# Mutating a nanobody against antibiotic biosynthesis monooxygenase

The target was a bacterial antibiotic biosynthesis monooxygenase.

Target sequence: MIARRWHGIVPKDKADAYLKLMLDVAIPDYRSVAGNRGAWCLRRAEGDVVHFEMLTFWDNLDVIEGFAGTPVDAAKYYDFDDDFLIEKEAHVLHFEVNGTL

Starting nanobody, numbered sequentially along the chain: QVQLQESGGGLVQPGGSLRLSCAASGFTVSDYVMSWVRQAPGEGREWVSFIFPDGDDTYYADSVKGRFTIARDNVKNTLYLLMDSLKSDDTAVYYCAKLPGGDSSGARTYWGQGTQVTVSS

The predicted pose of the binder on its target:
């Protein structure tokens, strides 16, 4: 099982709206993919910004490649992200998952 | 098939009002995050408002907050943007947008063709 971790930063005055977009758009989108095992939206306030992490779990890298394309570590963005994100990171991290939930 | 058709744009004086409509077919507007997006000549897109499923939750960009109202009519399957106190900076093509949802096999945003709003004295 592979974890995929995306990170982004939004202004704090947009953070509540961005959370709703992650819950109502992104998480259902990830969960609709065959081979997705879970999706979580994490956030952490830091001064005038809020950090967002999308932590998603997948059967294997082949499933993720079907979702994200190639190269598999390229970040995938929604059209609305330009109005929320302070910057768009080009890459995400993948982790081998060891242990049980 | 998802289709979105905007209407209600036009030429209006500063301080005037317009109501934009977006007739939707192929899906139920109340099941999805819906948005109004505008693009002025030579500029990028600006996401001016969102309406979220299951309730009255809305979001407005600071540029339109207090002047614009997003609403939907679930009987007519239609999204609205009520625009008041219009300014020249509001001149743009306005698009209706349907964001992805969990029951959609295509993880993409769908757009209408747009309706022109021109605010000029």
């Amino acid at each position: 099982m592979i974890a995929r971790r995306w990170h982004g930063i939004v202004p704090k005055d947009k953070a509540d709206a961005y959370l709703k977009l992650m819950l109502d758009v992104a998480i259902p989108d990830y969960r609709s993919v065959a081979g997705n095992r879970g999706a979580w939206c994490l956030r952490r306030a830091e001064g005038d910004v809020v950090h967002f992490e999308m932590l998603t779990f997948w059967d294997n890298l082949d499933v993720i490649e079907g979702f994200a394309g190639t190269p598999v570590d390229a970040a995938k963005y929604y059209d609305f992200d330009d109005d929320f994100l302070i910057e768009k990171e080009a890459h995400v991290l993948h982790f081998e998952v060891n242990g049980t939930l | 098939q998802v289709q979105l058709q905007e209407s209600g744009g036009g030429l209006v004086q500063p301080g005037g009002s317009l109501r934009l409509s977006c007739a939707a077919s192929g899906f139920t507007v109340s099941d999805y995050v819906m948005s109004w997006v505008r693009q002025a000549p030579g500029e990028g897109r600006e996401w001016v408002s969102f309406i979220f499923p299951d309730g009255d939750d809305t979001y407005y960009a600071d540029s339109v907050k207090g002047r614009f109202t997003i609403a939907r009519d679930n009987v007519k399957n239609t999204l609205y943007l009520l625009m008041d106190s219009l300014k020249s900076d509001d001149t743009a093509v306005y698009y209706c947008a349907k964001l992805p949802g969990g029951d959609s096999s295509g993880a993409r945003t769908y757009w209408g063709q747009g309706t022109q709003v021109t605010v000029s004295s």

All structures and effects on binding here were computed by a structure prediction model, not measured.

1. The first candidate put glycine in place of Ala107, a residue in the nanobody's CDR3 loop that grazed target Asp29. The modelled interface improved, and this became the incumbent. Gly107 lightly touched target Asp29 and Tyr78, while binder Pro100 now packed against that tyrosine. Losing the methyl group may have let the loop settle closer.

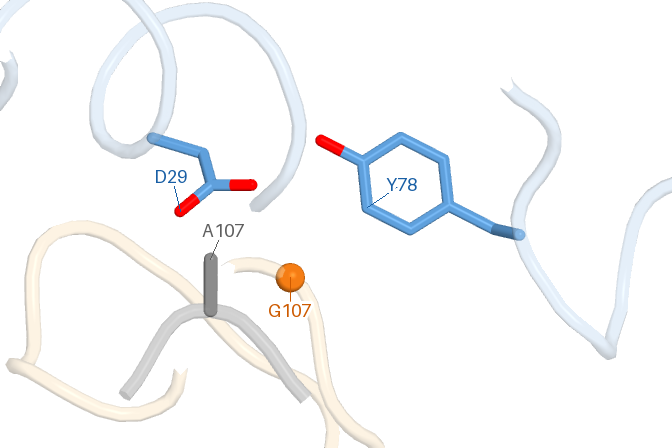
Glycine in place of Ala107 near target Asp29 and Tyr78, with the old side chain gray, the new residue orange and target residues blue. Here and below, any dashes link polar atoms that lie close in one sampled model; the text follows the consensus of the predictions, so the two can differ.

2. Arginine in place of Ser105, which had no stable target contact, was paired with alanine back in place of Gly107, beside target Asp29 and Tyr78. Predicted affinity fell, so the incumbent stayed. Arg105 found no lasting partner, and Ala107 lost the touch on Tyr78. That fits a preference for glycine, though the arginine may also have contributed.

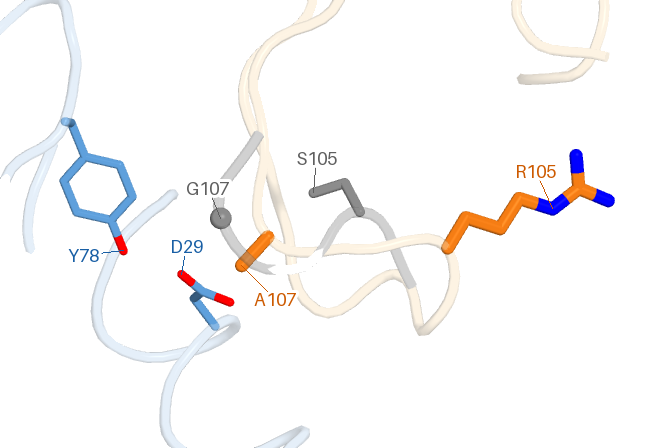
Alanine in place of Gly107 and arginine in place of Ser105, with target Asp29 and Tyr78.

3. Valine went in place of Gly102, a CDR3 residue that brushed target Pro28, Asp29 and Ser32. This candidate was predicted to bind more weakly and was dropped. Val102 only grazed Pro28 and Ser32, so its branched side chain may have constrained the loop without adding useful packing.

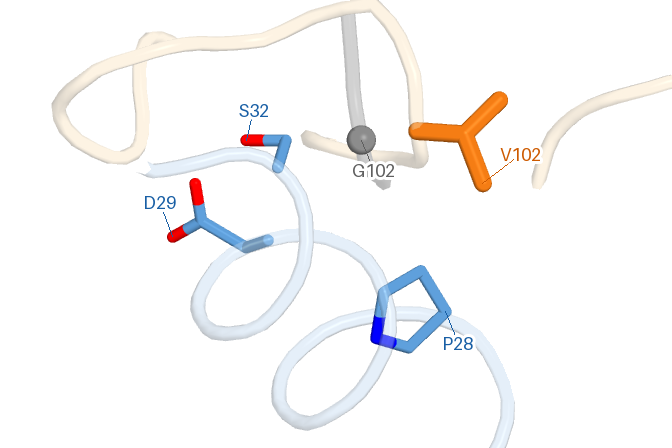
Valine in place of Gly102, with target Pro28, Asp29 and Ser32.

4. In CDR2, tryptophan in place of Phe50 came with arginine in place of Tyr59. Phe50 had packed against target Leu21, Phe80 and Phe84, and Tyr59 against target Ala17 and Phe84. The modelled interface deteriorated sharply, and neither mutation was kept. The nanobody shifted, leaving Trp50 without a stable contact and Arg59 just reaching target Lys20. Binder Trp47 also lost its backbone hydrogen bond to target Asp83. The larger ring, the new charge or both probably suited this hydrophobic patch poorly.

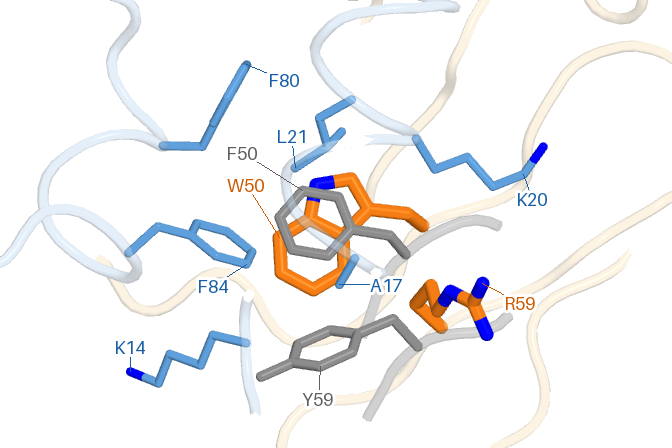
Tryptophan in place of Phe50 and arginine in place of Tyr59, with target Lys14, Ala17, Lys20, Leu21, Phe80 and Phe84.

5. This candidate had isoleucine in place of Leu99, which rested on target Val25 and Phe80, and asparagine in place of Thr109, which grazed target Asp79. By the model it was much less likely to bind, and it was set aside. Asn109 gained packing and a backbone hydrogen bond with Asp79, but Ile99 lost Val25. Binder Trp47 traded its contacts with target Asp79, Phe80 and Asp83 for Phe84. Isoleucine's earlier branch point may have disturbed the packing, though neither mutation was tested alone.

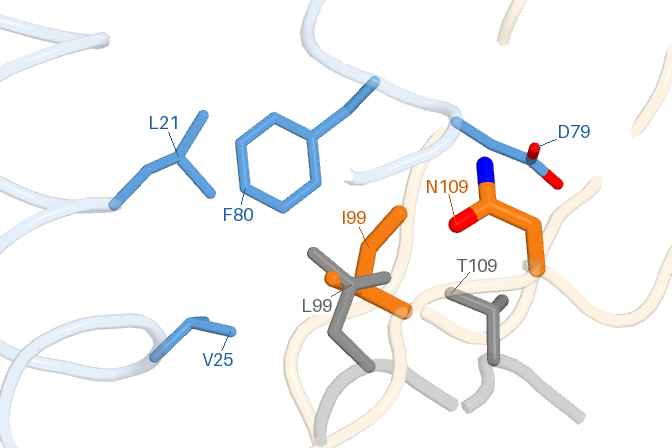
Isoleucine in place of Leu99 and asparagine in place of Thr109, with target Leu21, Val25, Asp79 and Phe80.

6. Isoleucine in place of Val33, a CDR1 residue lying against target Asp24 and Val25, was combined with alanine in place of Gly102, near target Pro28, Asp29 and Ser32. The pair was predicted to impair binding severely and was discarded. The model could not place the nanobody with confidence, leaving no contacts to explain the result.

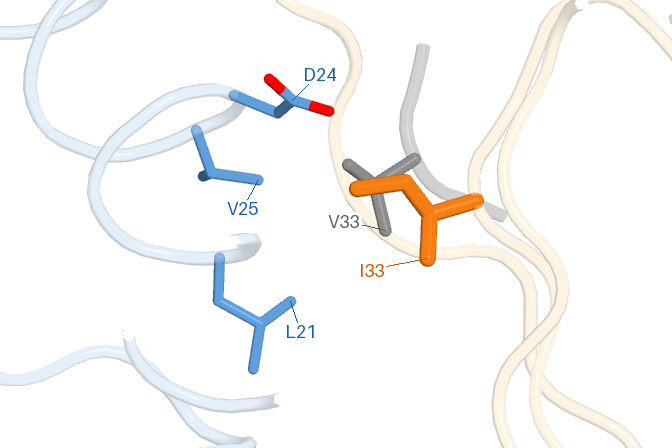
Isoleucine in place of Val33, with target Leu21, Asp24 and Val25.

7. Isoleucine in place of Val33 was then tried alone, adding one carbon beside target Asp24 and Val25. Predicted affinity fell steeply, and the incumbent held. Ile33 packed against target Leu21 instead, while binder Phe50 lost target Phe80 and binder Pro53 lost Asp24. The site apparently had little room to spare.

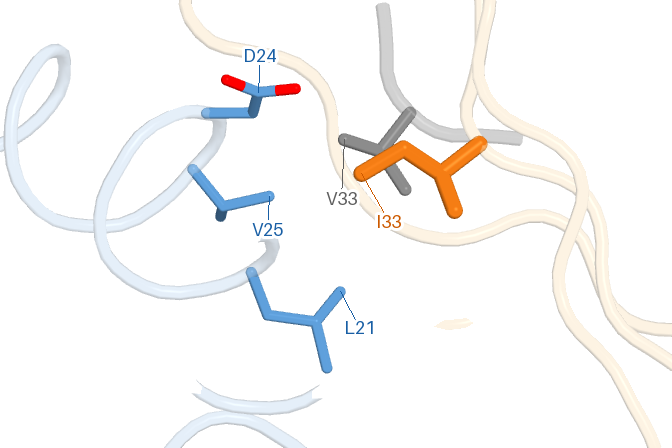
Isoleucine in place of Val33 as a single mutation, with target Leu21, Asp24 and Val25.

8. Alanine in place of Gly102 returned, now with isoleucine in place of Gly106. The first glycine had skimmed target Pro28, Asp29 and Ser32, and the second target Lys76. The candidate was predicted to bind more tightly and became the incumbent. Ile106 packed against target Phe67 and made a backbone hydrogen bond to Asp29, while Ala102 only brushed Pro28 and Ser32. The new hydrophobic contact and hydrogen bond offer a plausible reason, but the two mutations' effects were not separated.

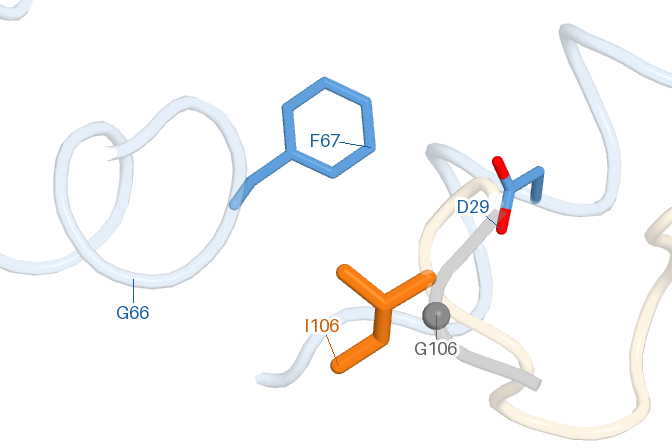
Isoleucine in place of Gly106, with target Asp29, Gly66 and Phe67.

9. Next came tryptophan in place of Gly101, which lightly touched target Val25, Pro28, Asp29 and Ser32. The modelled interface deteriorated badly, so glycine stayed. Trp101 packed against Pro28, but Asp29 lost both its packing with binder Pro100 and its hydrogen bond with binder Ile106. The bulky ring probably pushed the loop away from the target helix.

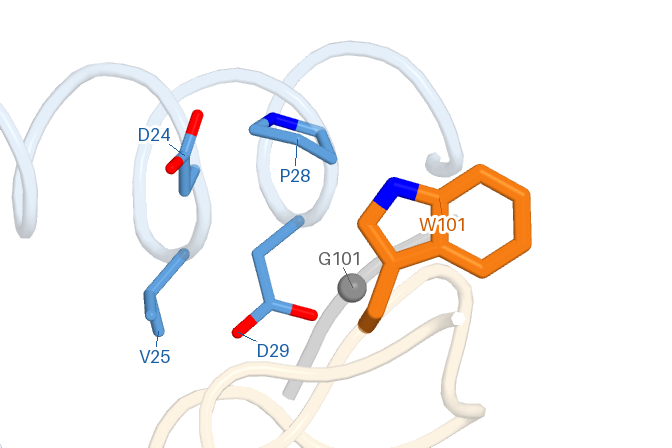
Tryptophan in place of Gly101, with target Asp24, Val25, Pro28 and Asp29.

10. Tyrosine was put in place of Pro100, which nestled against target Val25, Asp29 and Tyr78. The model judged this candidate far less likely to bind, and it was dropped. Tyr100 merely grazed those residues, binder Ile106 lost its hydrogen bond, and binder Trp111 came off target Asp79. Proline's compact, rigid ring may have held CDR3 in shape.

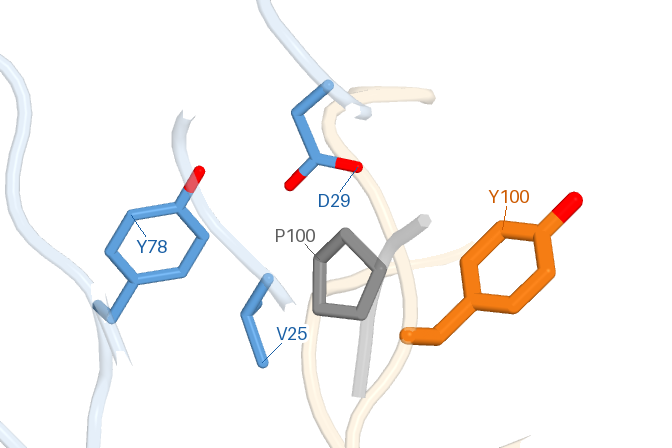
Tyrosine in place of Pro100, with target Val25, Asp29 and Tyr78.

11. Arginine in place of Val33 brought a positive charge to the position touching target Asp24 and Val25. Predicted affinity dropped sharply, and valine was retained. No reliable binding arrangement emerged. A salt bridge to Asp24 was conceivable, but the long side chain probably did not fit.

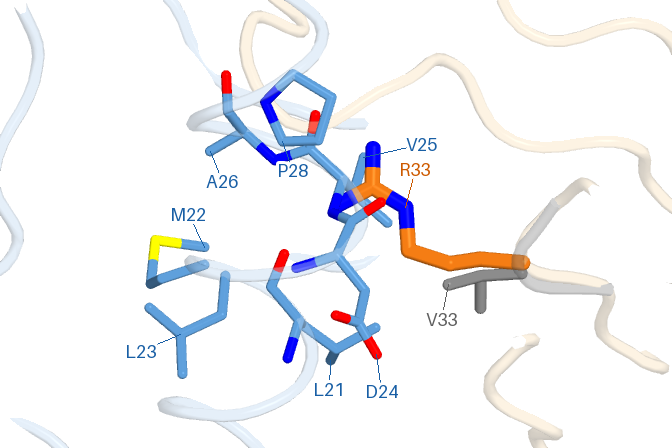
Arginine in place of Val33, laid onto the earlier design's pose, with nearby target residues including Leu21, Asp24, Val25 and Pro28.

12. Tyrosine in place of Pro100, the partner of target Val25, Asp29 and Tyr78, was joined by asparagine in place of Ser104, which brushed target Ser32. Much weaker binding was predicted, leaving the incumbent unchanged. Tyr100 packed against target Pro28 and Asp29, Asn104 had no lasting contact, and binder Ile106 again lost its hydrogen bond. The tyrosine could account for this, given its effect alone.

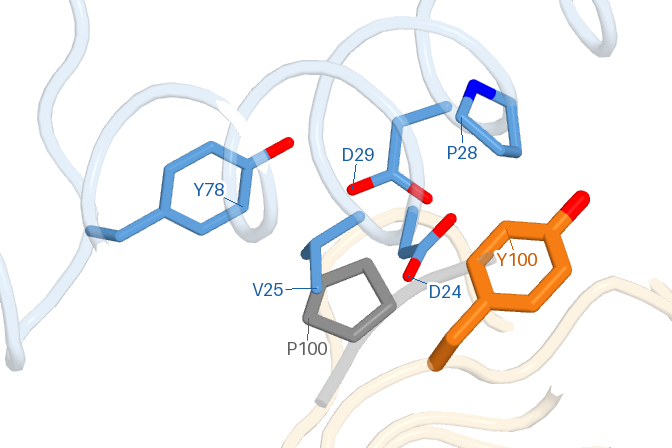
Tyrosine in place of Pro100, with target Asp24, Val25, Pro28, Asp29 and Tyr78.

13. Leucine in place of Phe50 offered a smaller hydrophobic side chain to target Leu21, Phe80 and Phe84. The mutation was predicted to impair binding greatly and was not kept. Leu50 held the first two but missed Phe84. Binder Trp47 picked up that ring while losing its hydrogen bond to target Asp83, and binder Val33 and Pro53 left target Asp24. A new salt bridge from binder Asp62 to target Lys14 did not compensate, suggesting that phenylalanine's reach mattered.

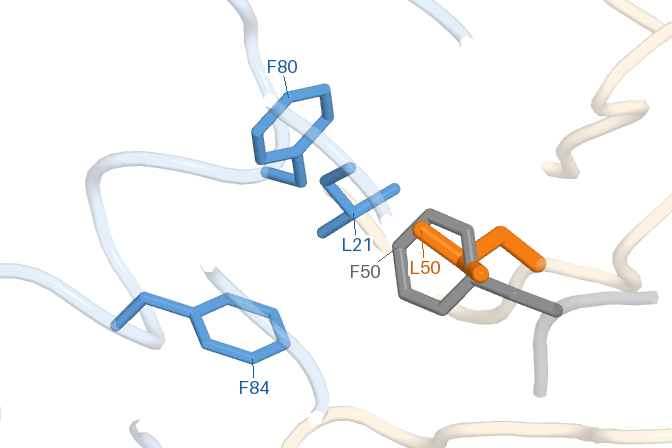
Leucine in place of Phe50, with target Leu21, Phe80 and Phe84.

14. Glycine went in place of Ser104, which made only a glancing contact with target Ser32. Predicted affinity was essentially unchanged, and the incumbent remained. Gly104 touched Ser32 just as lightly, so the serine side chain seemed to contribute little.

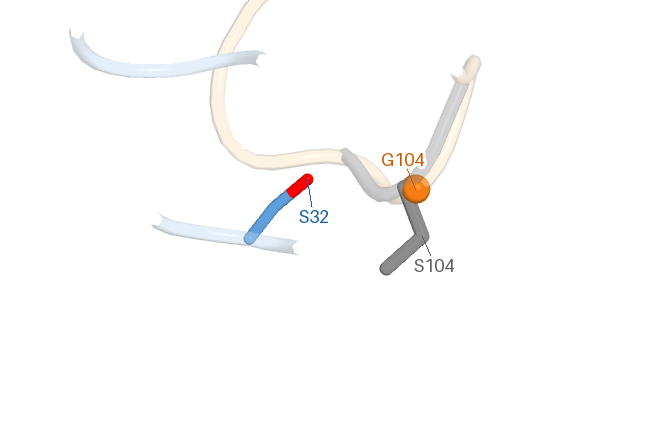
Glycine in place of Ser104, with target Ser32.

15. Methionine in place of Val33, against target Asp24 and Val25, accompanied aspartate in place of Phe52, which covered target Lys20, Leu21 and Asp24. The modelled interface deteriorated severely, and both were rejected. The nanobody shifted, with Met33 now against Lys20, Leu21 and Asp24, and binder Phe50 off target Phe80. Asp52 formed a salt bridge with Lys20 but also sat near the negative Asp24. Crowding, repulsion and the missing ring could each have contributed.

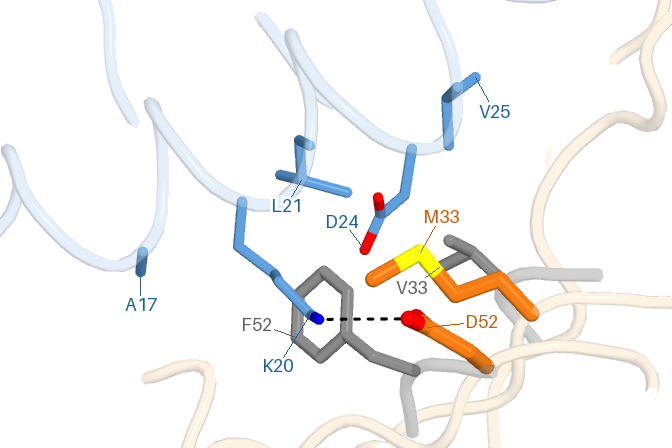
Methionine in place of Val33 and aspartate in place of Phe52, with target Ala17, Lys20, Leu21, Asp24 and Val25.

16. Lysine in place of Asp54, which lay near the like-charged target Asp24, was paired with histidine in place of Gly101, which skimmed target Val25, Pro28, Asp29 and Ser32. This candidate was far less likely to bind, by the model, and was discarded. Lys54 found no stable partner, and His101 only grazed Asp24 and Pro28. Binder Ala102 gained packing on Pro28, but binder Pro100 and Ile106 lost their hold on Asp29. The same losses with tryptophan point to bulk at position 101, although the lysine's share is unknown.

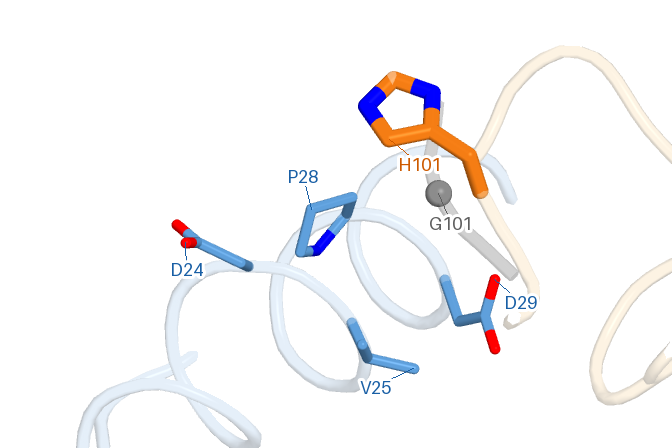
Histidine in place of Gly101, with target Asp24, Val25, Pro28 and Asp29.

The best design was candidate 8, with alanine in place of Gly102, isoleucine in place of Gly106 and glycine in place of Ala107. It was predicted to bind much more tightly than the starting nanobody, through a confidently modelled interface.

Final sequence: QVQLQESGGGLVQPGGSLRLSCAASGFTVSDYVMSWVRQAPGEGREWVSFIFPDGDDTYYADSVKGRFTIARDNVKNTLYLLMDSLKSDDTAVYYCAKLPGADSSIGRTYWGQGTQVTVSS

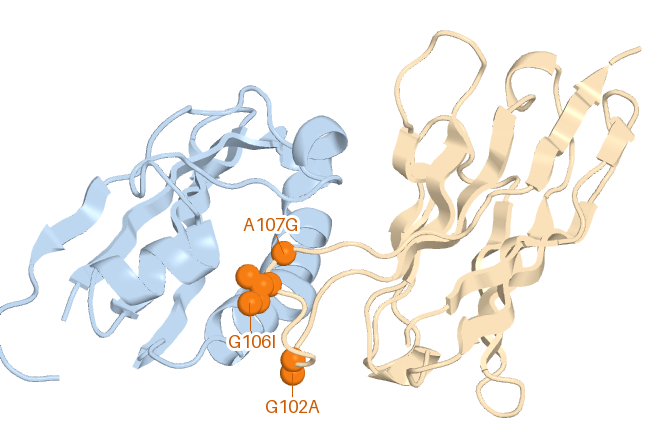
The whole final complex, with the target pale blue, the binder pale orange and side chains that differ from the start as orange spheres.

The predictions favored a closely fitted hydrophobic cover for target Leu21, Val25, Phe80 and Phe84. On the binder, that meant a small valine at 33, phenylalanine at 50 and, on evidence from paired mutations only, aromatic rings at 52 and 59 and leucine at 99. Around these, binder Trp47 made a backbone hydrogen bond to target Asp83, and binder Asp57 a salt bridge to target Lys20.

In CDR3, the model preferred proline at 100, glycines at 101 and 107, and a small residue at 102 together with isoleucine at 106. This loop reached target Phe67 and Tyr78, and made backbone hydrogen bonds from positions 106 and 107 to target Asp29. The changes to avoid were larger side chains at binder positions 33, 100 and 101, valine at 102, and anything that gained a salt bridge at the cost of the central packing.